The target was a NUDIX hydrolase from Actinospicaceae, possibly a single domain of the protein.

Target sequence: MTTIGFTPEETAAWYASVPKLALSANAVLRDPEGRVALVRNTYREGWSLPGGVVDDNEPPADACVREVREELGFEVSPDAPVRLLAVQWAERGQGPVQFLSLTFDVGVCPDPSALRPQEDEIAEIGFFAVDELPEDLRPFMRARMDAINAGGFHDVAYLESRLR

Starting minibinder sequence: MSRVELLEQGVAGYEALIEALKHITNSEDVKAFSKKLPFTGDSLLISEYKKIKNRGKSREEHIEKVRADLEAEKLALEIALAQQ

Here is the predicted structure of the unmutated complex.
């Protein structure tokens, strides 16, 4: 039996070998009637939840608040808790990274007409009843929203989304 | 798919991402370059574009950060090949 100490080189090799996930954070922002904000991005087709990739050393809830501010011009109330609603593992496609997606409740937008879409990135903002989400909402996000609704926006949903 | 195959895809993916980042200046470019990537899904390209546009980081600084990721992926590939 050999006792192994870790040199800096062995430590680096071990970190290089460990499988990794990128994180994304998406927001559930509702109007006073309980409808959910969705966006159409300029760079892709269909509706999506607001959000994006979590930055290096950034808490995912902070990423969610940042994305809502950047994409919608909406400041999340400092008094409102940012609550986790779903964790979604997505089966890896062909890209260089695999994603784990976190979805947060960021509260209520009291005046949707005051939202300001970031014109370069956001073509349209829409508010949709949870039981009438658009047919071209991205499939993994639709599955996520269905699970959140089934839990009454109270429970944290965990999902595994496979490519087939 | 084997770990070696996943890492080879990762290297190619990061190389394509760096090439795209050298040229994008607006969201129309992002859409065009997303179609040229060797993989489906554009989240990484969009994320890097947002950092350049929204965070005040230079294009060169962000390309260098992605190069560090590429080098880490190459190291992981080298290790995996040595373990075959």
């Amino acid at each position: 039996m050999t006792t192994i100490g870790f040199t800096p080189e062995e430590t680096a090799a071990w970190y290089a070998s460990v499988p990794k996930l990128a994180l994304s954070a998406n927001a559930v922002l509702r109007d006073p009637e309980g409808r959910v904000a969705l966006v159409r991005n300029t760079y892709r087709e269909g509706w999506s939840l607001p959000g994006g990739v979590v930055d290096d050393n950034e808490p995912p809830a902070d990423a969610c608040v940042r994305e809502v501010r950047e994409e919608l011009g909406f400041e999340v109330s400092p008094d409102a808790p940012v609550r986790l609603l779903a964790v979604q593992w997505a089966e890896r496609g062909q890209g260089p990274v695999q994603f784990l997606s976190l979805t947060f409740d960021v509260g209520v937008c009291p005046d949707p007409s005051a939202l300001r879409p970031q014109e370069d990135e956001i073509a349209e903002i829409g508010f949709f009843a949870v039981d009438e989400l658009p047919e071209d909402l991205r499939p993994f996000m639709r599955a996520r929203m269905d699970a959140i609704n089934a839990g009454g926006f109270h429970d944290v949903a965990y999902l595994e989304s496979r490519l087939r | 798919m084997s770990r070696v195959e996943l890492l080879e895809q990762g290297v190619a993916g990061y190389e394509a991402l760096i090439e795209a980042l050298k040229h994008i200046t607006n969201s129309e470019d992002v859409k065009a370059f997303s179609k040229k990537l060797p993989f489906t899904g554009d989240s990484l390209l969009i994320s890097e574009y947002k950092k350049i546009k929204n965070r005040g980081k230079s294009r060169e600084e962000h390309i260098e950060k992605v190069r560090a990721d590429l080098e880490a992926e190459k190291l992981a590939l080298e290790i995996a090949l040595a373990q075959q």

All structures and binding effects described here were computed, and none was measured.

In round 1, K51L and N54S together made for an essentially unchanged binder in the predictions, so the starting sequence remained the working design. Both sat in helix 3, where Leu51 only grazed the target's Asp55, as lysine had. Ser54 formed a hydrogen bond to the target's Glu121, which asparagine had merely brushed, but the binder's Ser27 and Tyr49 lost theirs to the target's Asp120, possibly cancelling the gain.

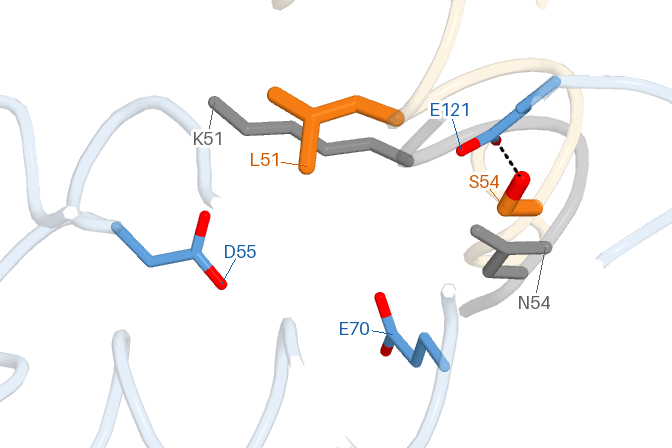
K51L and N54S near the target's Asp55, Glu70 and Glu121, with old side chains in gray, new ones in orange and target residues in blue. Throughout, dashed lines are the polar contacts of just the one model drawn; only those that persist from model to model count as bonds in the text.

The E73K and A76V variant of round 2 was predicted to bind about as well as the working design and was not kept. In helix 4, position 73 stayed at the fringe of the target's Pro96 despite the charge reversal. Val76 extended alanine's contact with the target's Ala16 to Ser17, while the binder's Arg3 lost its hydrogen bond to that serine's backbone.

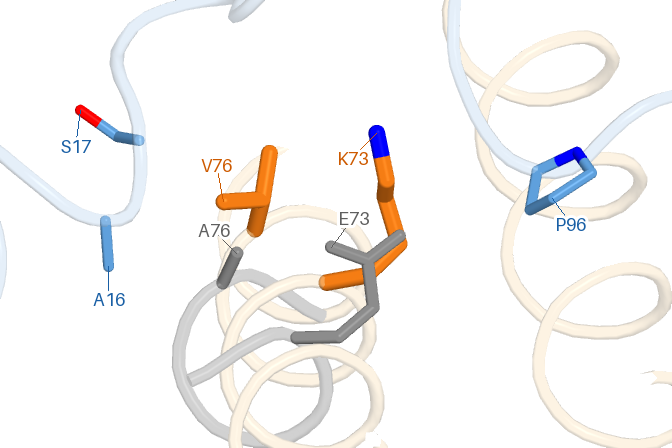
E73K and A76V with the target's Ala16, Ser17 and Pro96.

Set against the working design, round 3's R3L and K50H variant was a weaker binder in the model and was dropped. Lys50 in helix 3 had formed salt bridges with the target's Glu67 and Glu71 and a hydrogen bond to the Gly51 backbone. Histidine, shorter and mostly uncharged, engaged only the target's Glu121. In helix 1, Leu3 gave up arginine's bond to the target's Ser17. Leaving the acidic cluster without a positive partner was a plausible cause, though the replacements were not separated.

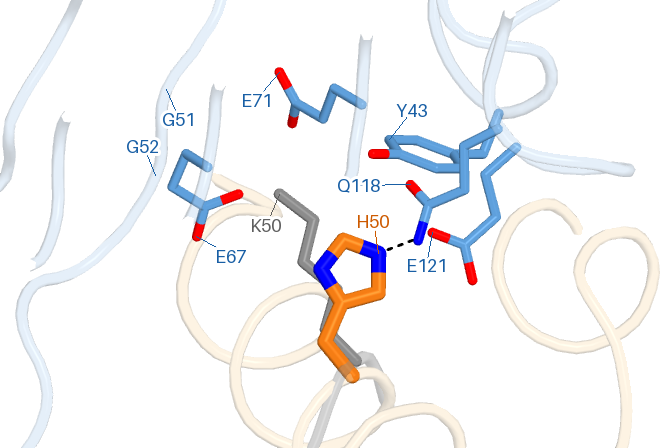
K50H among target residues including Gly51, Glu67, Glu71 and Glu121.

Given I46V and Y49F in round 4, the binder was expected to bind no differently, and the working design stood. In helix 3, the smaller Val46 still rested against the target's Tyr43. Phe49 lacked the hydroxyl that had bonded to the target's Asp120 and made no lasting contact, suggesting that this bond was dispensable.

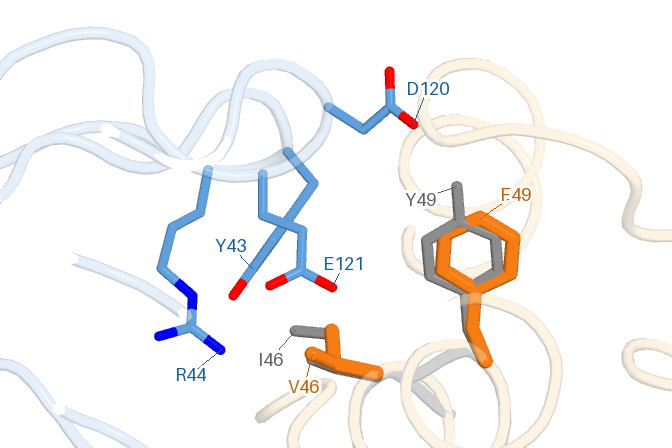
I46V and Y49F with the target's Tyr43, Arg44, Asp120 and Glu121.

Taken together, S47I and A76V in round 5 appeared to disfavor modelled binding and were discarded. Ile47 in helix 3 reached the target's Phe99 as well as serine's partner, Val53, and Val76 again touched the target's Ala16 and Ser17. However, the binder's Arg3, Leu6 and Asp42 lost their respective contacts with the target's Ser17, Arg92 and Arg44. Since A76V had been tolerated in round 2, crowding by the branched isoleucine was the likelier explanation.

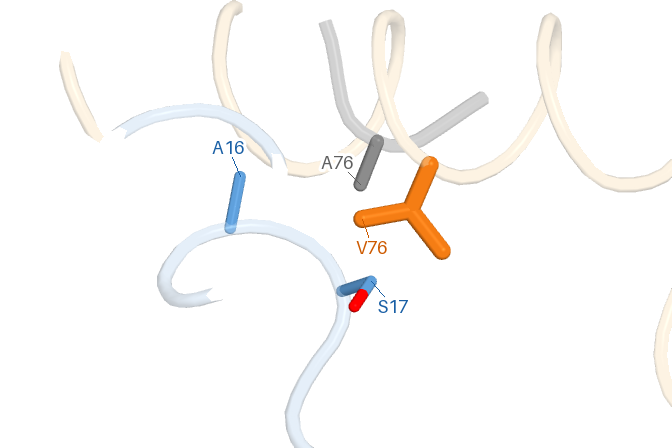
A76V beside the target's Ala16 and Ser17.

When K31R was introduced in round 6, predicted binding was left essentially unchanged, and lysine was retained. Arginine at this helix 2 position preserved the contact with the target's Tyr43, adding a salt bridge to Glu45 and a hydrogen bond to the Thr42 backbone. These may have done little more than repay the cost of pulling charged groups out of water.

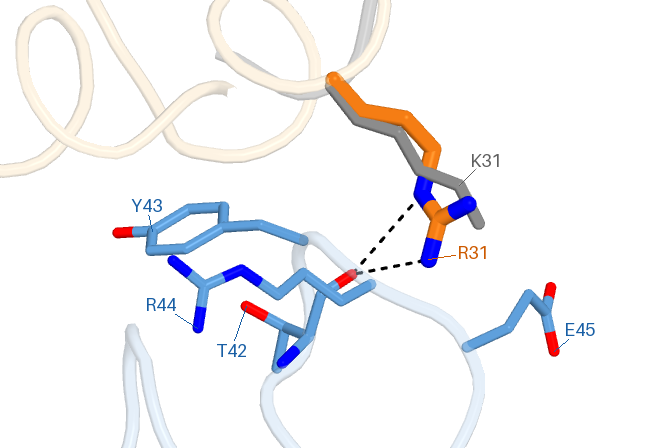
K31R with the target's Thr42, Tyr43, Arg44 and Glu45.

In round 7, V4I and S43G made for no real change in computed binding and were not adopted. Neither valine nor isoleucine at position 4 in helix 1 contacted the target consistently. In helix 3, Gly43 gave up serine's contact with the target's Phe99 and only skimmed Val53, apparently at little cost.

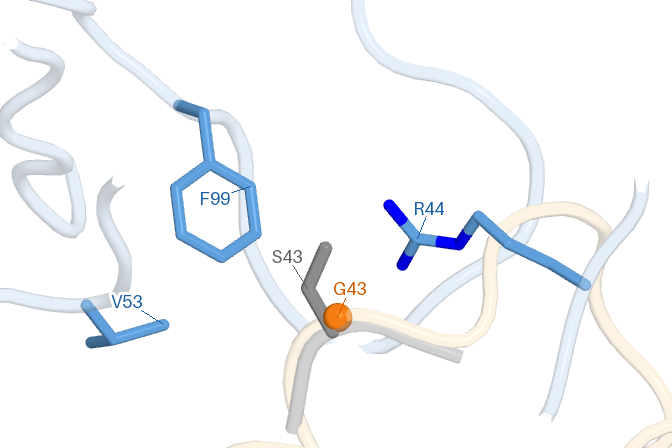
S43G near the target's Arg44, Val53 and Phe99.

The Q9S variant of round 8 was predicted to be a stronger binder and became the working design. Gln9 in helix 1 had hardly reached the target's Gln94, whereas serine hydrogen-bonded to it and to the Gly95 backbone. Thr40, in a binder loop, also settled against the target's Gly93 and bonded to the Gln94 backbone. The shorter side chain probably let this target loop come closer, outweighing the loss of the binder's Ser27 bond to the target's Asp120.

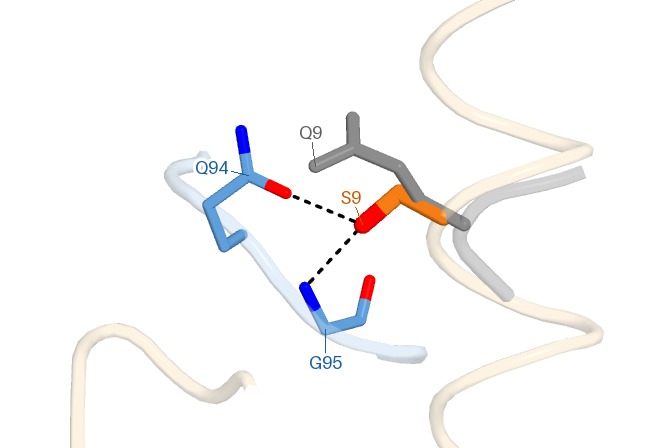
Q9S with the target's Gln94 and Gly95.

Compared with that design, the L6A and Y14N variant in round 9 was a weaker binder in the predictions and was set aside. Both replacements shrank helix 1 side chains. Ala6 lost leucine's backbone hydrogen bond and most of its contact with the target's Arg92, and Asn14 left the target's Pro96, against which tyrosine had lain. The binder's Ser9 and Thr40 also lost bonds to the target's Gln94, suggesting that one or both larger residues had steadied that loop.

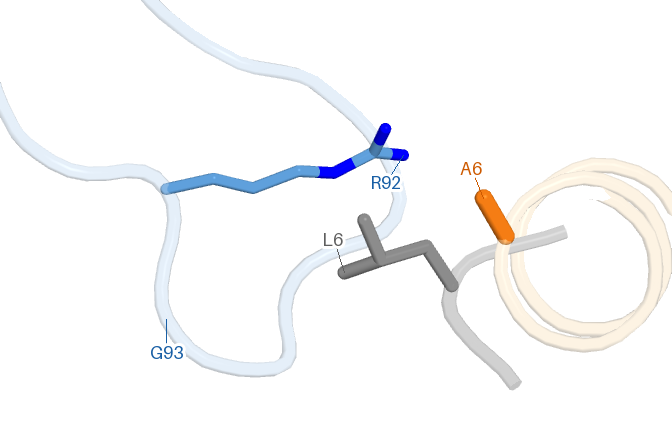
L6A beside the target's Arg92 and Gly93.

With Y14I alone in round 10, the binder was expected to bind worse, so tyrosine stayed. Isoleucine still touched the target's Pro96, but neighboring contacts rearranged, and the binder's Leu6 and Ser9 lost hydrogen bonds to the target's Arg92 and Gly95, respectively. Aromatic faces pair well with proline rings, which could explain why neither isoleucine nor asparagine appeared to substitute for tyrosine.

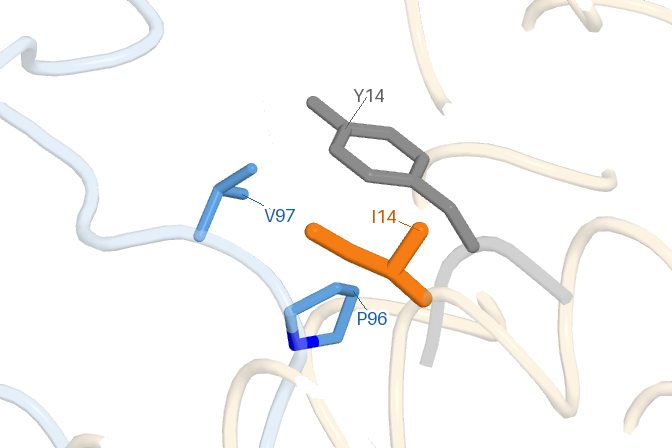
Y14I with the target's Pro96 and Val97.

As a pair, G13E and R55K in round 11 appeared to disfavor binding in the model and were not carried forward. Glu13 in helix 1 pressed against the target's Gly95 and Pro96, where glycine had scarcely made contact, and the binder's Ser9 traded its existing hydrogen bonds for one to the target's Gln94 backbone. In the loop after helix 3, Arg55 had formed salt bridges with the target's Asp55, Glu67 and Glu70. Lysine kept only Glu70 and remained near the target's like-charged Arg66. Either crowding or poorer charge pairing could have been responsible.

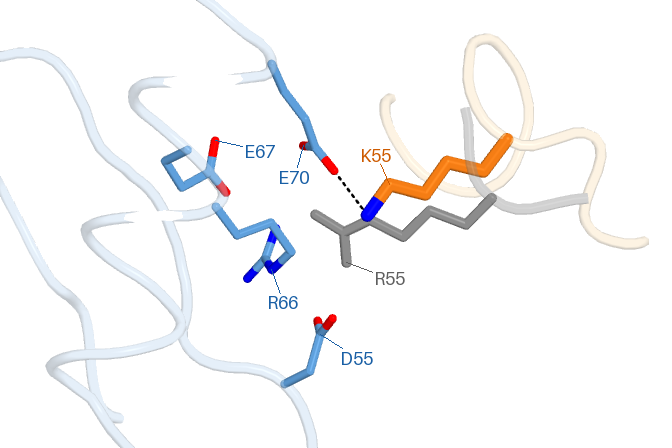
R55K among the target's Asp55, Arg66, Glu67 and Glu70.

When V4I and G41D were introduced in round 12, predicted binding improved, and both entered the working design. Position 4 again made no stable contact. In the loop before helix 3, Asp41 lay against the target's Phe99, where glycine had had no partner. The binder's Ser43 gained a hydrogen bond to the target's Arg44, and its Lys51 a salt bridge to the target's Asp55. Aspartate may have steadied the loop, although its effect was not isolated.

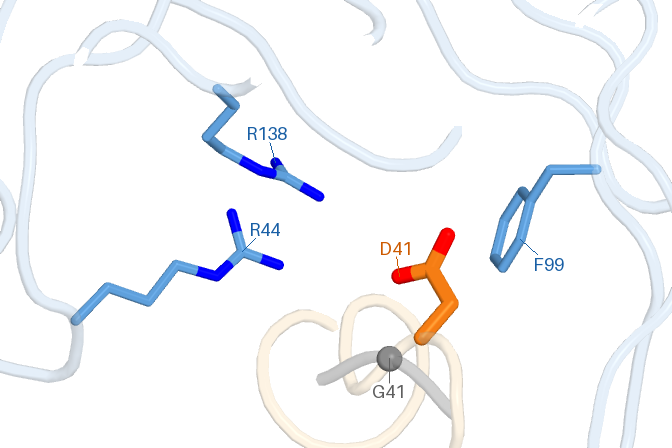
G41D near the target's Arg44, Phe99 and Arg138.

In round 13, D42E and A76F made for a far worse predicted binder and were rejected. Glu42 preserved aspartate's salt bridge from the binder loop to the target's Arg44. Phe76 met the target's Ala16 and Ser17, but the binder's Leu75 lost contact with Ala16, and its Lys50 lost a salt bridge to the target's Glu121. A site that had accepted valine in round 2 may have been too tight for an aromatic ring, though D42E could also have contributed.

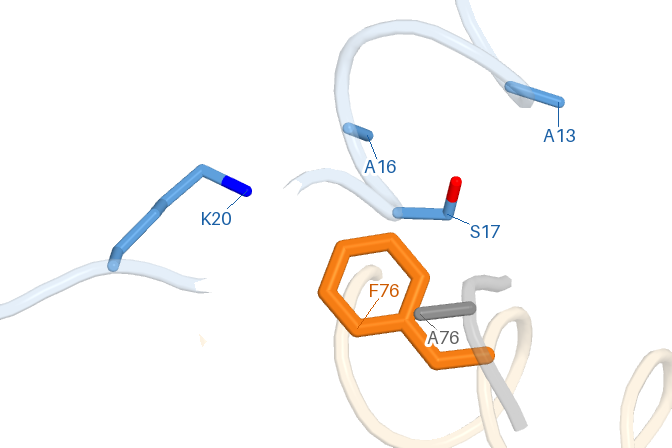
A76F with the target's Ala13, Ala16, Ser17 and Lys20.

The L6W and S47M variant of round 14 was computed to be a weaker binder than the working design and was dropped. Trp6 kept leucine's contact with the target's Arg92, added a backbone hydrogen bond to it and reached Gln98. Met47, like serine, touched the target's Val53. Yet the binder's Thr40 lost its hold on the target's Gly93 and Gln94, so extra bulk at either position may have displaced that loop.

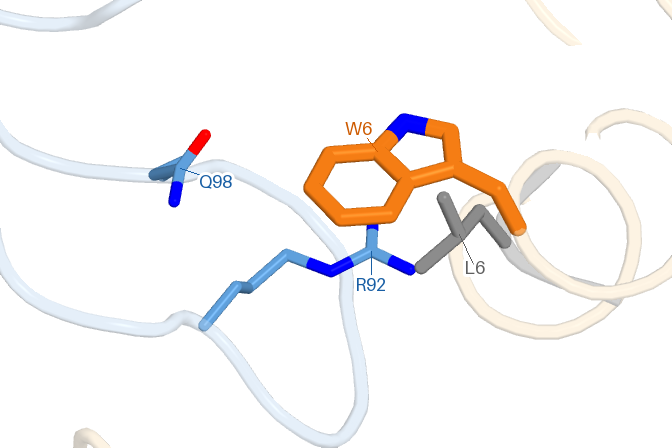
L6W beside the target's Arg92 and Gln98.

Set against the working design, round 15's N54G variant was predicted to be an equivalent binder and was not kept. Glycine removed Asn54's hydrogen bond to the target's Glu121, and the binder's Lys50 lost its salt bridge to the same residue. As in round 1, bonding to this glutamate seemed to matter little.

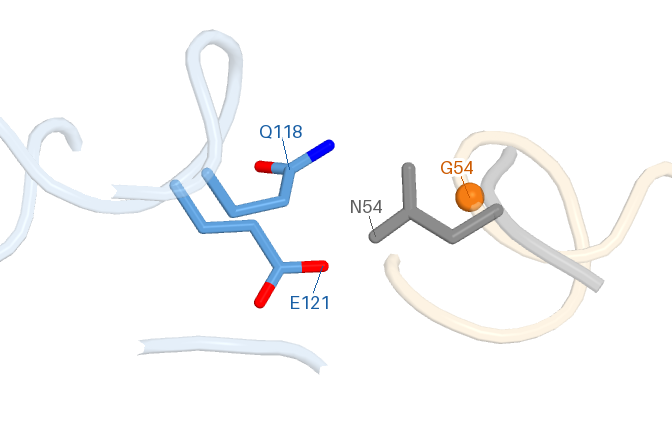
N54G near the target's Gln118 and Glu121.

Given A16Q and T25E in round 16, the binder was expected to bind better, and both replacements joined the working design. Neither position 16 in helix 1 nor position 25 in the following loop made sustained contact with the target, before or after. The binder's Asn54 gained a hydrogen bond to the target's Asp120, but the contacts did not clearly explain the improvement.

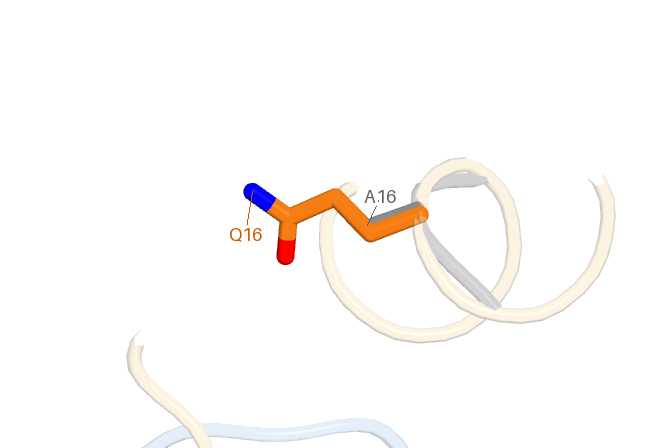
A16Q, with no target residue close enough to be drawn.

The best design overall carried V4I, Q9S, A16Q, T25E and G41D. It was predicted to bind far better than the starting design, with a confidently modelled interface.

Final sequence: MSRIELLESGVAGYEQLIEALKHIENSEDVKAFSKKLPFTDDSLLISEYKKIKNRGKSREEHIEKVRADLEAEKLALEIALAQQ

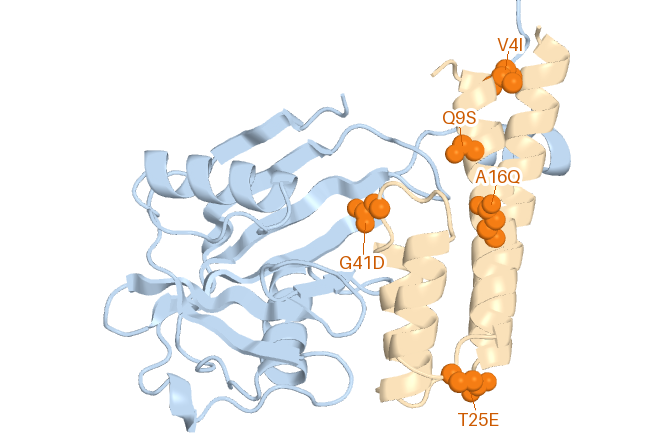
The whole final complex, with the target in pale blue, the binder in pale orange and side chains that differ from the start as orange spheres.

Overall, the predictions favored a close fit around the target's loop from Arg92 to Val97. The binder supplied leucine at 6, a small hydrogen-bonding serine at 9, aromatic tyrosine at 14, backbone bonds from Thr40 and hydrophobic contacts from Phe39 and Leu44. Single replacements supported Ser9 and Tyr14 most directly.

On evidence from paired replacements, the predictions also favored long, positive side chains, Lys50 and Arg55, facing the target's Asp55, Glu67, Glu70 and Glu71. The binder's Asp41 and Asp42 suited the target's Phe99 and Arg44, respectively, and its Ala76 suited the surface at the target's Ala16. The changes to avoid appeared to be bulk at binder positions 13, 47 and 76, loss of the ring at 14, and anything that loosened the hold on the target's Gln94 loop. Individual polar contacts from binder positions 31, 49 and 54 made little predicted difference.